# Fitting a nanobody to the RNase P protein

The chemical problem at this site on the bacterial ribonuclease P protein component is that greasy side chains sit among polar and positively charged ones. A binder has to cover the former without stranding the latter away from water. All binding effects and structures here come from computation; none were measured at the bench.

Target sequence: MIGIKVKGSFRFTKKQRITYPQDFRRVMKLGRRLSSQNFVLFLKRNDHLFHRLGVVIKKEIGPATFRNRMKRYLREFFRLHRHQIKGSYDIILMVKKGCSINRYQEAEEELKKLFVI

Starting nanobody: QVQLQESGGGLVQAGGSLRLSCAASGSTFDILSMGWYRQAPGKQRELVAHSNKLGFTRYADSVKGRFTISRDNAKNTVYLQMNSLKPEDTAVYYCNARTVSRRSGRIDYWGQGTQVTVSS

The predicted pose of the binder on its target:
Amino acid sequence: MIGIKVKGSFRFTKKQRITYPQDFRRVMKLGRRLSSQNFVLFLKRNDHLFHRLGVVIKKEIGPATFRNRMKRYLREFFRLHRHQIKGSYDIILMVKKGCSINRYQEAEEELKKLFVI
Amino acid sequence: QVQLQESGGGLVQAGGSLRLSCAASGSTFDILSMGWYRQAPGKQRELVAHSNKLGFTRYADSVKGRFTISRDNAKNTVYLQMNSLKPEDTAVYYCNARTVSRRSGRIDYWGQGTQVTVSS
């Protein structure tokens, strides 16, 4: 019986999400930050031995359809690329006011530059 | 509006070490990452190492374990420590800064290059 979970390495599970408001506050206040044109990255080392993702998209960013699409792009990026990010971090991606992203590829290109991958 | 000044190149024997420096000046607030590419005669320019202000790094496979990129964020300066140098590391090394304009996409800035020659 092979116990290796090869396919599970690309899944974005509940444990890989930052969910509690206090965790968001801690990462955003105590972590380090870096901005790109459309995103703000907040980064804080964790002890989970895997990355966790939080997404912040305020209602003022756009209609619900746009905000949900941006959530999908950020989660898809994390699912596909998190293993290329060395370390173990709580990662918050915030969408900036005036975001001009219309396609997943545009988000992916900008995020790869942000993470140097 | 970004100017890049490399230093630290030269001639070294195989197995030796060199440390390259690159300082950015001008309008540096939009710099996301800085690093190094190299170009040997007759070959295309290739990535050596890149790093952002938070310390995320990427290395070419050919230099992994031998080269270390580091940053001094206060000085907008990036360093490349090159250990265990081999003749195939001989190239012109170019500093690169990657920026993202607010409206028109990214802009790459390049230094003039510094020669690294590794003798047998």
């Amino acid at each position: 019986m092979i116990g290796i979970k090869v396919k599970g390495s690309f899944r974005f599970t509940k444990k890989q999400r930052i969910t509690y408001p206090q965790d968001f506050r801690r990462v955003m206040k105590l972590g380090r930050r870096l901005s790109s044109q459309n995103f703000v990255l907040f980064l804080k080392r964790n002890d989970h031995l895997f990355h966790r993702l939080g997404v912040v998209i305020k209602k003022e960013i756009g209609p619900a359809t746009f905000r949900n699409r941006m959530k999908r792009y950020l989660r898809e990026f994390f699912r596909l690329h998190r293993h290329q990010i060395k370390g173990s971090y709580d990662i918050i991606l915030m969408v900036k006011k005036g975001c001009s992203i219309n396609r997943y590829q545009e988000a992916e290109e900008e995020l790869k530059k942000l993470f140097v991958i | 509006q970004v100017q890049l000044q490399e230093s630290g190149g030269g001639l070294v024997q195989a197995g030796g070490s060199l440390r390259l420096s690159c300082a950015a000046s001008g309008s540096t607030f939009d710099i996301l990452s800085m690093g190094w590419y190299r170009q040997a005669p007759g070959k295309q320019r290739e990535l050596v190492a890149h790093s952002n202000k938070l310390g995320f790094t990427r290395y070419a496979d050919s230099v992994k374990g031998r080269f270390t990129i580091s940053r001094d964020n206060a000085k907008n300066t990036v360093y490349l420590q090159m250990n265990s140098l081999k003749p195939e590391d001989t190239a012109v090394y170019y500093c690169n800064a990657r920026t993202v304009s607010r409206r028109s996409g990214r802009i790459d800035y390049w230094g003039q290059g510094t020669q690294v020659t590794v003798s047998s």

Numbering is sequential along each chain, not by an antibody scheme. Every substitution is in the nanobody, and each candidate is built on and compared with the baseline, the best design so far.

## CDR2 and the hydrophobic patch

The first candidate combines F56L and R58K. Phe56 rests on target Leu43, Ile85, Tyr89, Phe115 and Val116, while Arg58 grazes target Val116 and Ile117. Swapping these in is predicted to leave the nanobody a stronger binder, so this becomes the baseline. Leu56 keeps target Leu43, Tyr89 and Phe115, and Lys58 settles against target Ile117, although binder Leu54 loses a backbone hydrogen bond. The smaller side chains may fit more comfortably.

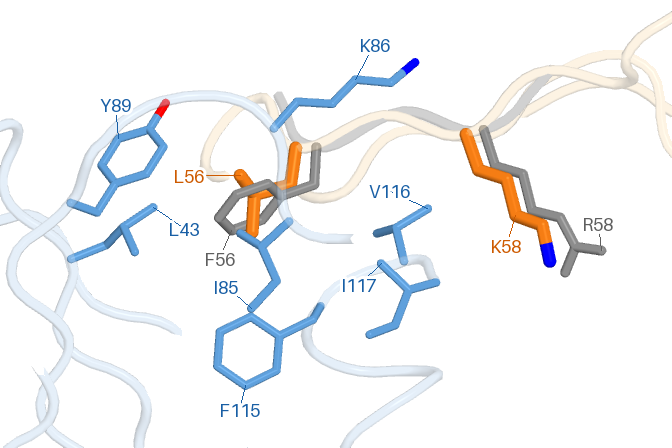
F56L and R58K near target Tyr89, Phe115 and Ile117, with old side chains gray, new ones orange and target residues blue. Throughout, dashed lines are the polar contacts of just the one model drawn; the description keeps to bonds found in a majority of the models.

Next come N52K and Y59F. Asn52 touches target Leu34 and Val116 and hydrogen-bonds to the target's Leu114 backbone; Tyr59 has no consistent contact. This variant is predicted to bind far less avidly than the baseline, and yields no reliable pose. A long, charged lysine probably cannot replace the compact amide.

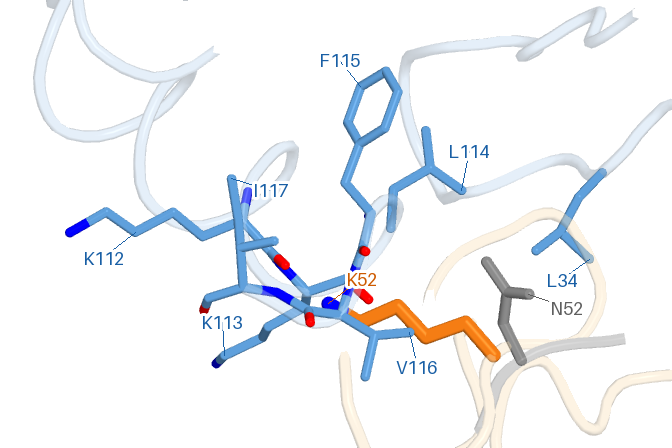
N52K laid onto the earlier pose, near target Leu34, Leu114 and Val116.

Now take L54I with K58I. Leu54 lies across target Arg32, Arg33, Leu34, Leu41 and Leu43, and Lys58 touches target Ile117. If we introduce both, we expect looser binding. Ile54 keeps those neighbors and Ile58 adds target Val116, but binder Lys53 loses its backbone hydrogen bond to target Arg32. Branching next to the backbone may disturb the loop.

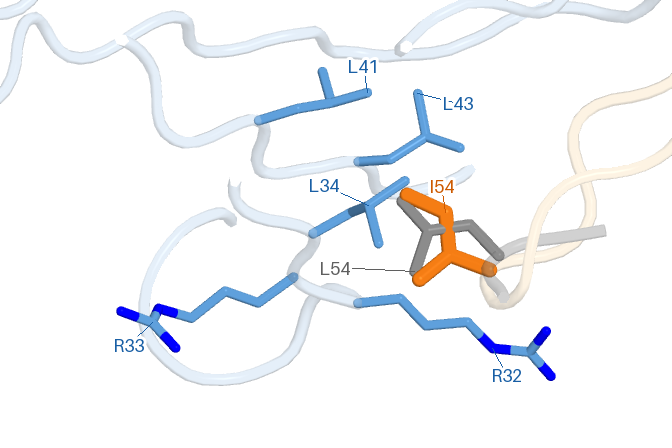
L54I against target Arg32, Leu34, Leu41 and Leu43.

## The loops around target Leu34 and Gln37

K53F comes paired with R102H. Lys53 touches target Leu34 and makes that backbone bond to target Arg32. Arg102 contacts target Gln37, also bonding through its backbone, and sits near the like charge of target Lys96. The pair is predicted to make a much weaker binder, with no dependable pose. Any relief of charge repulsion seems outweighed by the loss of these long, flexible side chains.

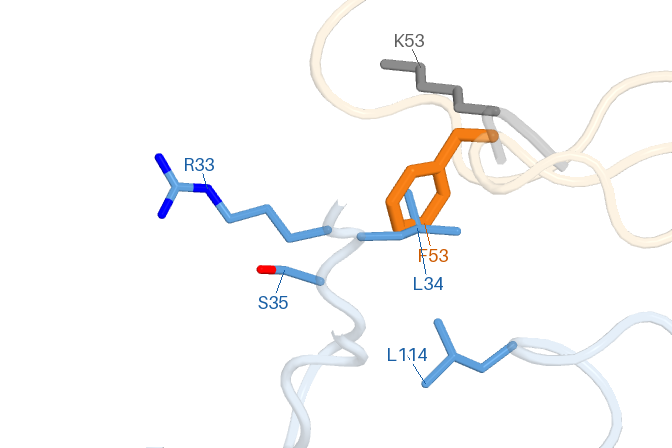
K53F laid onto the earlier pose, beside target Arg33, Leu34 and Ser35.

L32Y and L56Y replace leucines that touch, respectively, target Leu34 and the target's Leu43, Tyr89 and Phe115. The variant is expected to bind far less avidly. No convincing complex emerges, perhaps because a bulky ring with a hydroxyl is hard to accommodate at one or both sites.

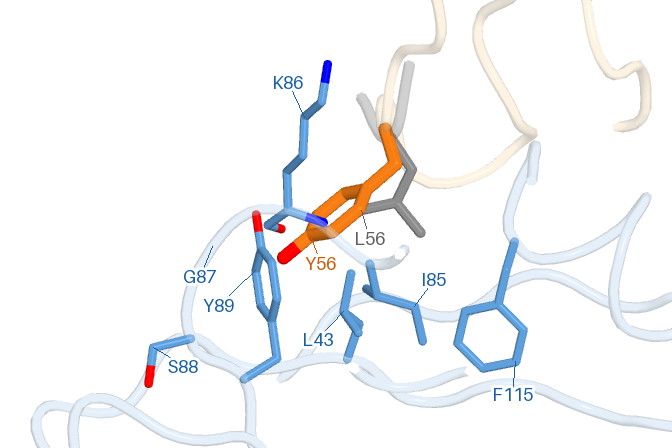
L56Y laid onto the earlier pose, among target Leu43, Tyr89 and Phe115.

Consider L32I with D108E. Leu32 touches target Leu34, while Asp108 makes no lasting contact. With both introduced, modelled binding is tighter, and they carry forward. Ile32 now reaches target Ser36 and Leu114 as well, and Glu108 stays off the target. Isoleucine's shape is the plausible cause, though it is not tested alone.

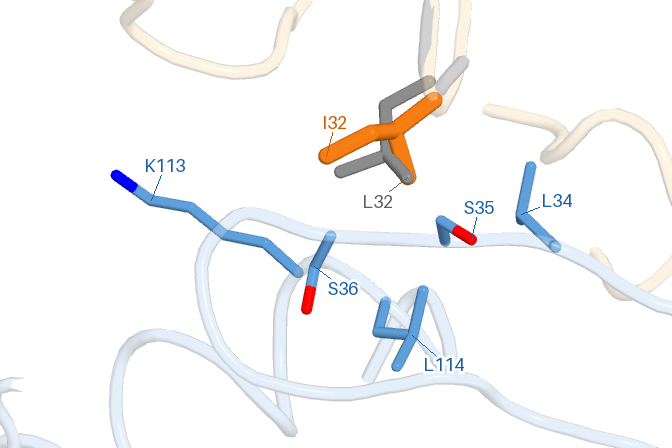
L32I against target Leu34, Ser36 and Leu114.

K53L stands alone, replacing the lysine that touches target Leu34 and bonds through its backbone to target Arg32. Swapping it in is predicted to leave a much weaker binder. Leu53 still touches target Leu34, but the hydrogen bond disappears and binder Ile32 loses target Ser36 and Leu114. Lysine may help position the neighboring loops, which would also fit the K53F result.

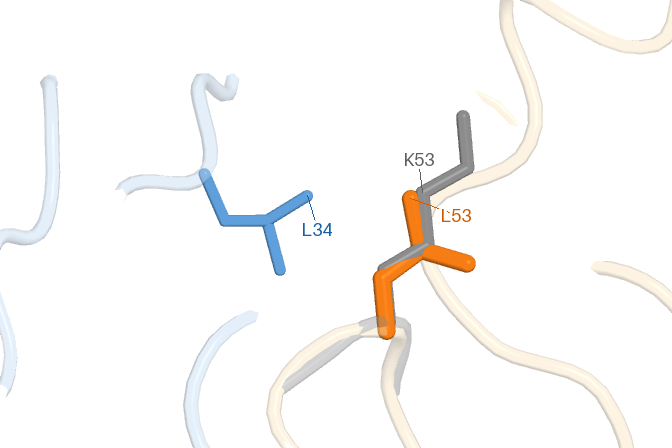
K53L beside target Leu34.

## CDR1, CDR2 and the interface rim

I31G accompanies the reversion L56F. Ile31 only brushes target Leu34, while Leu56 sits on target Leu43, Ile85, Tyr89 and Phe115. This variant is predicted to bind less avidly. Phe56 adds target Val116, but Gly31 has no steady contact and binder Leu54 loses target Arg33. The ring may displace its neighbor, or glycine may loosen CDR1.

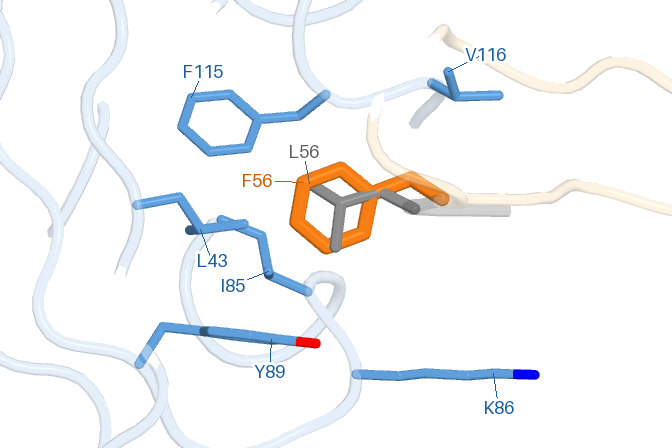
L56F among target Leu43, Ile85, Tyr89, Phe115 and Val116.

Another reversion, K58R, comes with V100P. Lys58 now touches target Val116 and Ile117 and hydrogen-bonds to the latter's backbone; Val100 touches target Ser36 and Gln37. Introducing both gives looser predicted binding. The new residues preserve these contacts, yet binder Ile32 loses target Ser36 and Leu114, which suggests a shift in how the loops sit.

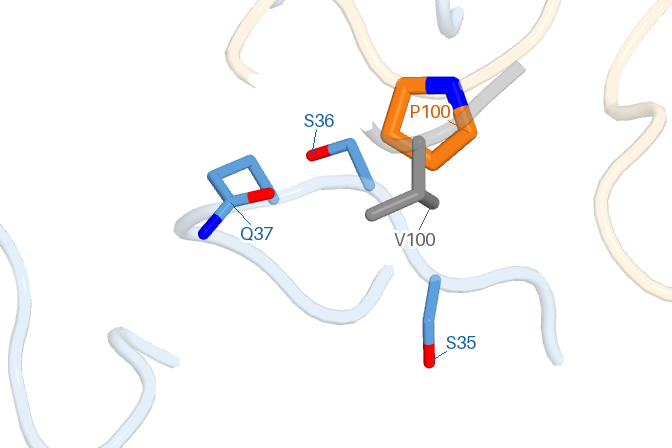
V100P beside target Ser35, Ser36 and Gln37.

I31E and L54W alter the light touch on target Leu34 and the leucine spanning target Arg32, Arg33, Leu34, Leu41 and Leu43. Swapping them in is expected to leave a far weaker binder. The pose is unresolved; tryptophan may be too large, or the new charge unwelcome.

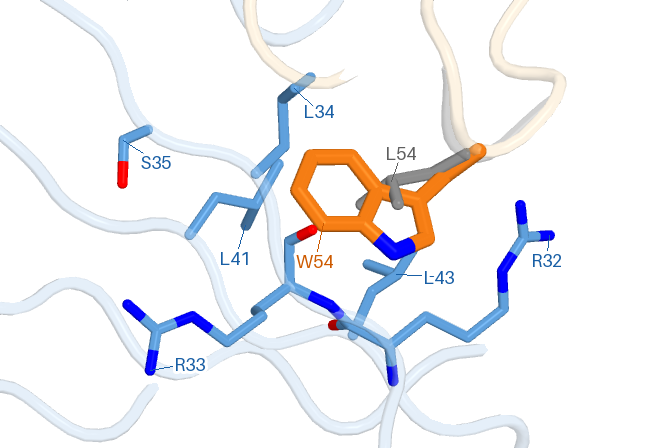
L54W laid onto the earlier pose, near target Arg32, Leu34, Leu41 and Leu43.

I31P and L54V replace the same two residues, again at target Leu34 and the surrounding strands. The variant is computed to bind less avidly. Pro31 makes no stable contact, Val54 misses target Leu41, and binder Ile32 loses target Ser36 and Leu114. Valine appears too short to fill leucine's place.

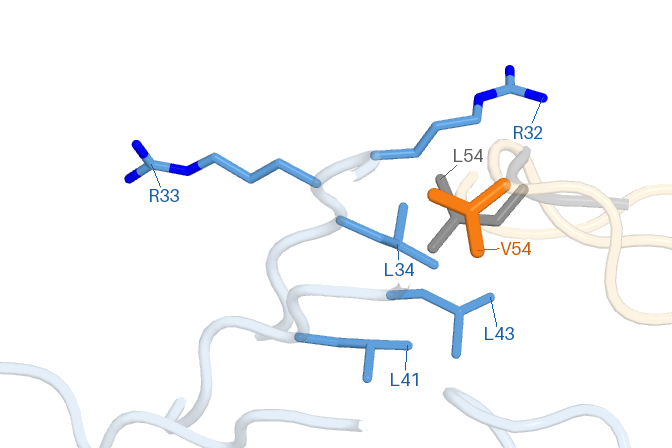
L54V against target Arg32, Leu34, Leu41 and Leu43.

## The target's helix and strands

R98F changes a CDR3 arginine lying against target Lys113. If we introduce it, we expect tighter binding, and it joins the baseline. Phe98 touches the same lysine. The likely explanation is that it removes a positive charge from beside another while offering a ring for the lysine to lie on.

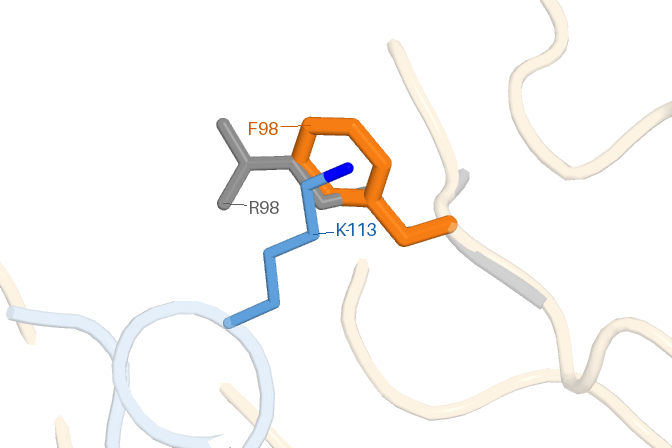
R98F against target Lys113.

S51P and G55R affect residues that just skim target Val116 and Arg32, respectively. The predicted result is a much weaker binder with no trustworthy pose. Proline restricts the backbone, and replacing glycine can strain a turn, so either could deform CDR2.

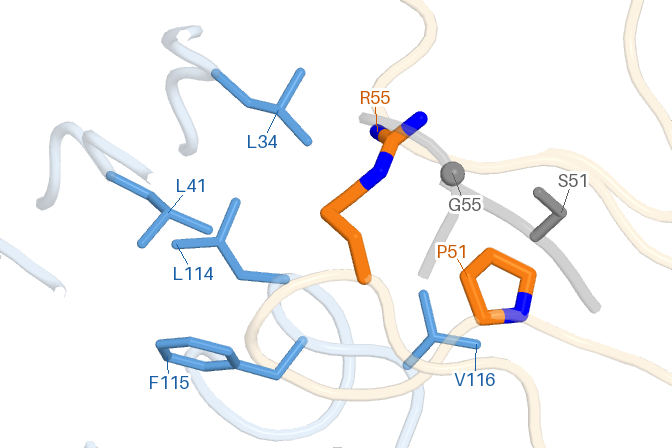
S51P and G55R laid onto the earlier pose, near target Leu34, Leu41 and Val116.

L54T comes with I107V. Leu54 covers its usual strand residues and bonds through its backbone to target Arg32, while Ile107 grazes target Lys113. This variant is expected to bind less avidly. Thr54 keeps the bond but loses target Arg33, Leu41 and Leu43; Val107 has no regular contact, and binder Ile32 loses target Leu34. A short, polar side chain probably leaves the target's leucines poorly covered.

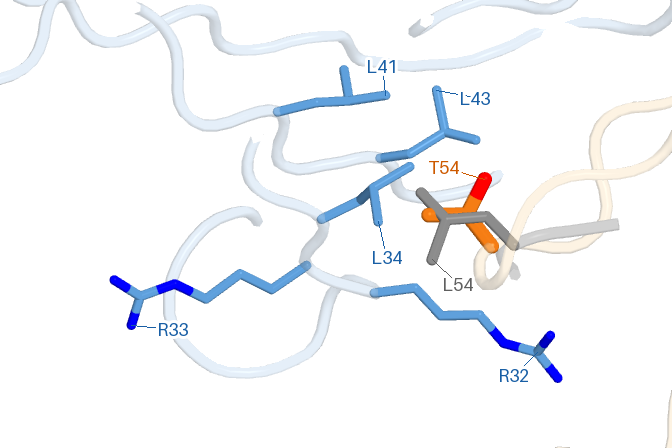
L54T near target Arg32, Leu34, Leu41 and Leu43.

N52M and L54D replace the amide bonded to the target's Leu114 backbone and the leucine on target Leu34, Leu41 and Leu43. With both introduced, modelled binding is far looser and no clear pose forms. Methionine cannot donate that side-chain bond, and aspartate would put charge against hydrocarbon, so both are suspects.

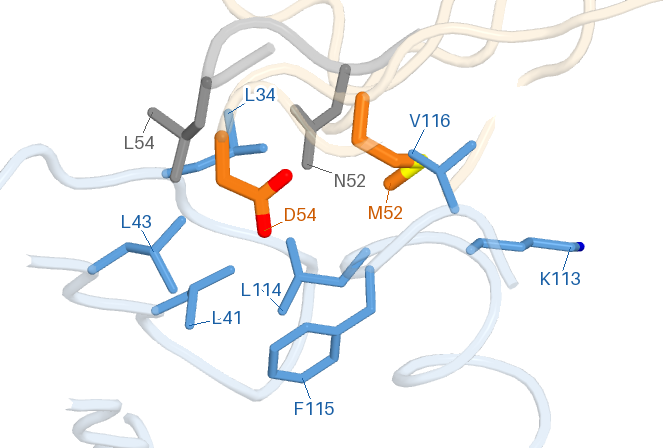
N52M and L54D laid onto the earlier pose, near target Leu41, Leu43 and Leu114.

## The target's C-terminal region

L56I and K58W change the residues on target Leu43, Tyr89 and Phe115 and on target Val116 and Ile117, respectively. Swapping them in is predicted to leave a far weaker binder, without a credible pose. Altered branching or the bulky indole may spoil the fit.

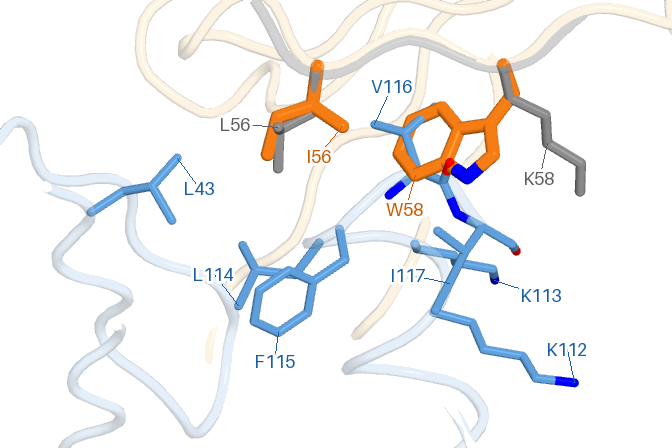
L56I and K58W laid onto the earlier pose, near target Phe115, Val116 and Ile117.

T99V is paired with I107L. Thr99 has no persistent contact, and Ile107 brushes target Lys113. This variant is predicted to bind more avidly and becomes the baseline. Neither new residue steadily touches the target, while binder Leu56 gains target Val116 and binder Ile32 loses target Leu34. The contacts do not explain the improvement.

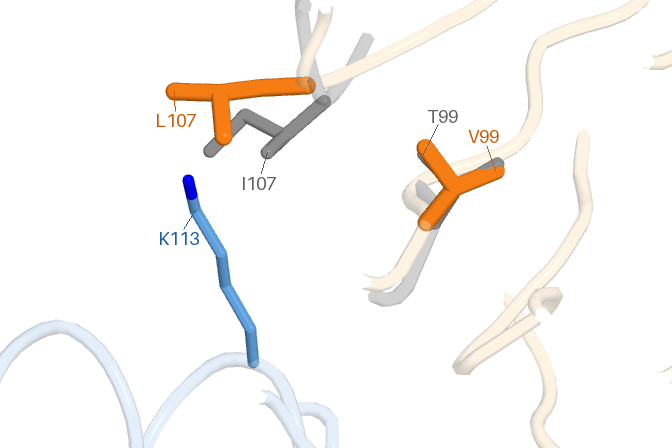
T99V and I107L with target Lys113.

## What this target wants

That last candidate is the best overall, carrying L32I, F56L, R58K, R98F, T99V, I107L and D108E. It has a confidently modelled interface and is predicted to bind far better than the start.

Final nanobody: QVQLQESGGGLVQAGGSLRLSCAASGSTFDIISMGWYRQAPGKQRELVAHSNKLGLTKYADSVKGRFTISRDNAKNTVYLQMNSLKPEDTAVYYCNAFVVSRRSGRLEYWGQGTQVTVSS

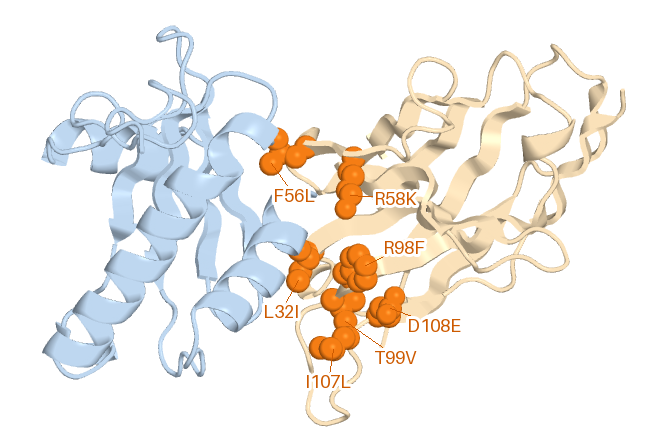
The final complex, with the target pale blue, the binder pale orange and side chains that differ from the start as orange spheres.

The predictions favor an interface carried by CDR2. Binder Leu54 covers the target's strand leucines, Leu56 sits by target Tyr89 and Phe115, and Asn52 and Lys58 hydrogen-bond to the backbone of target Leu114 and Ile117. Around that core, they favor binder Ile32 against target Ser36 and Leu114, Phe98 against target Lys113, and Val100 and Ser101 at target Gln37.

The clearest predictions, from lone substitutions, favor lysine over leucine at binder position 53 and phenylalanine over arginine at 98. The paired candidates argue more tentatively against large aromatics at 32, 53, 54, 56 and 58, against shorter, polar or differently branched residues at 54, and against disturbing Ser51, Asn52 or Gly55.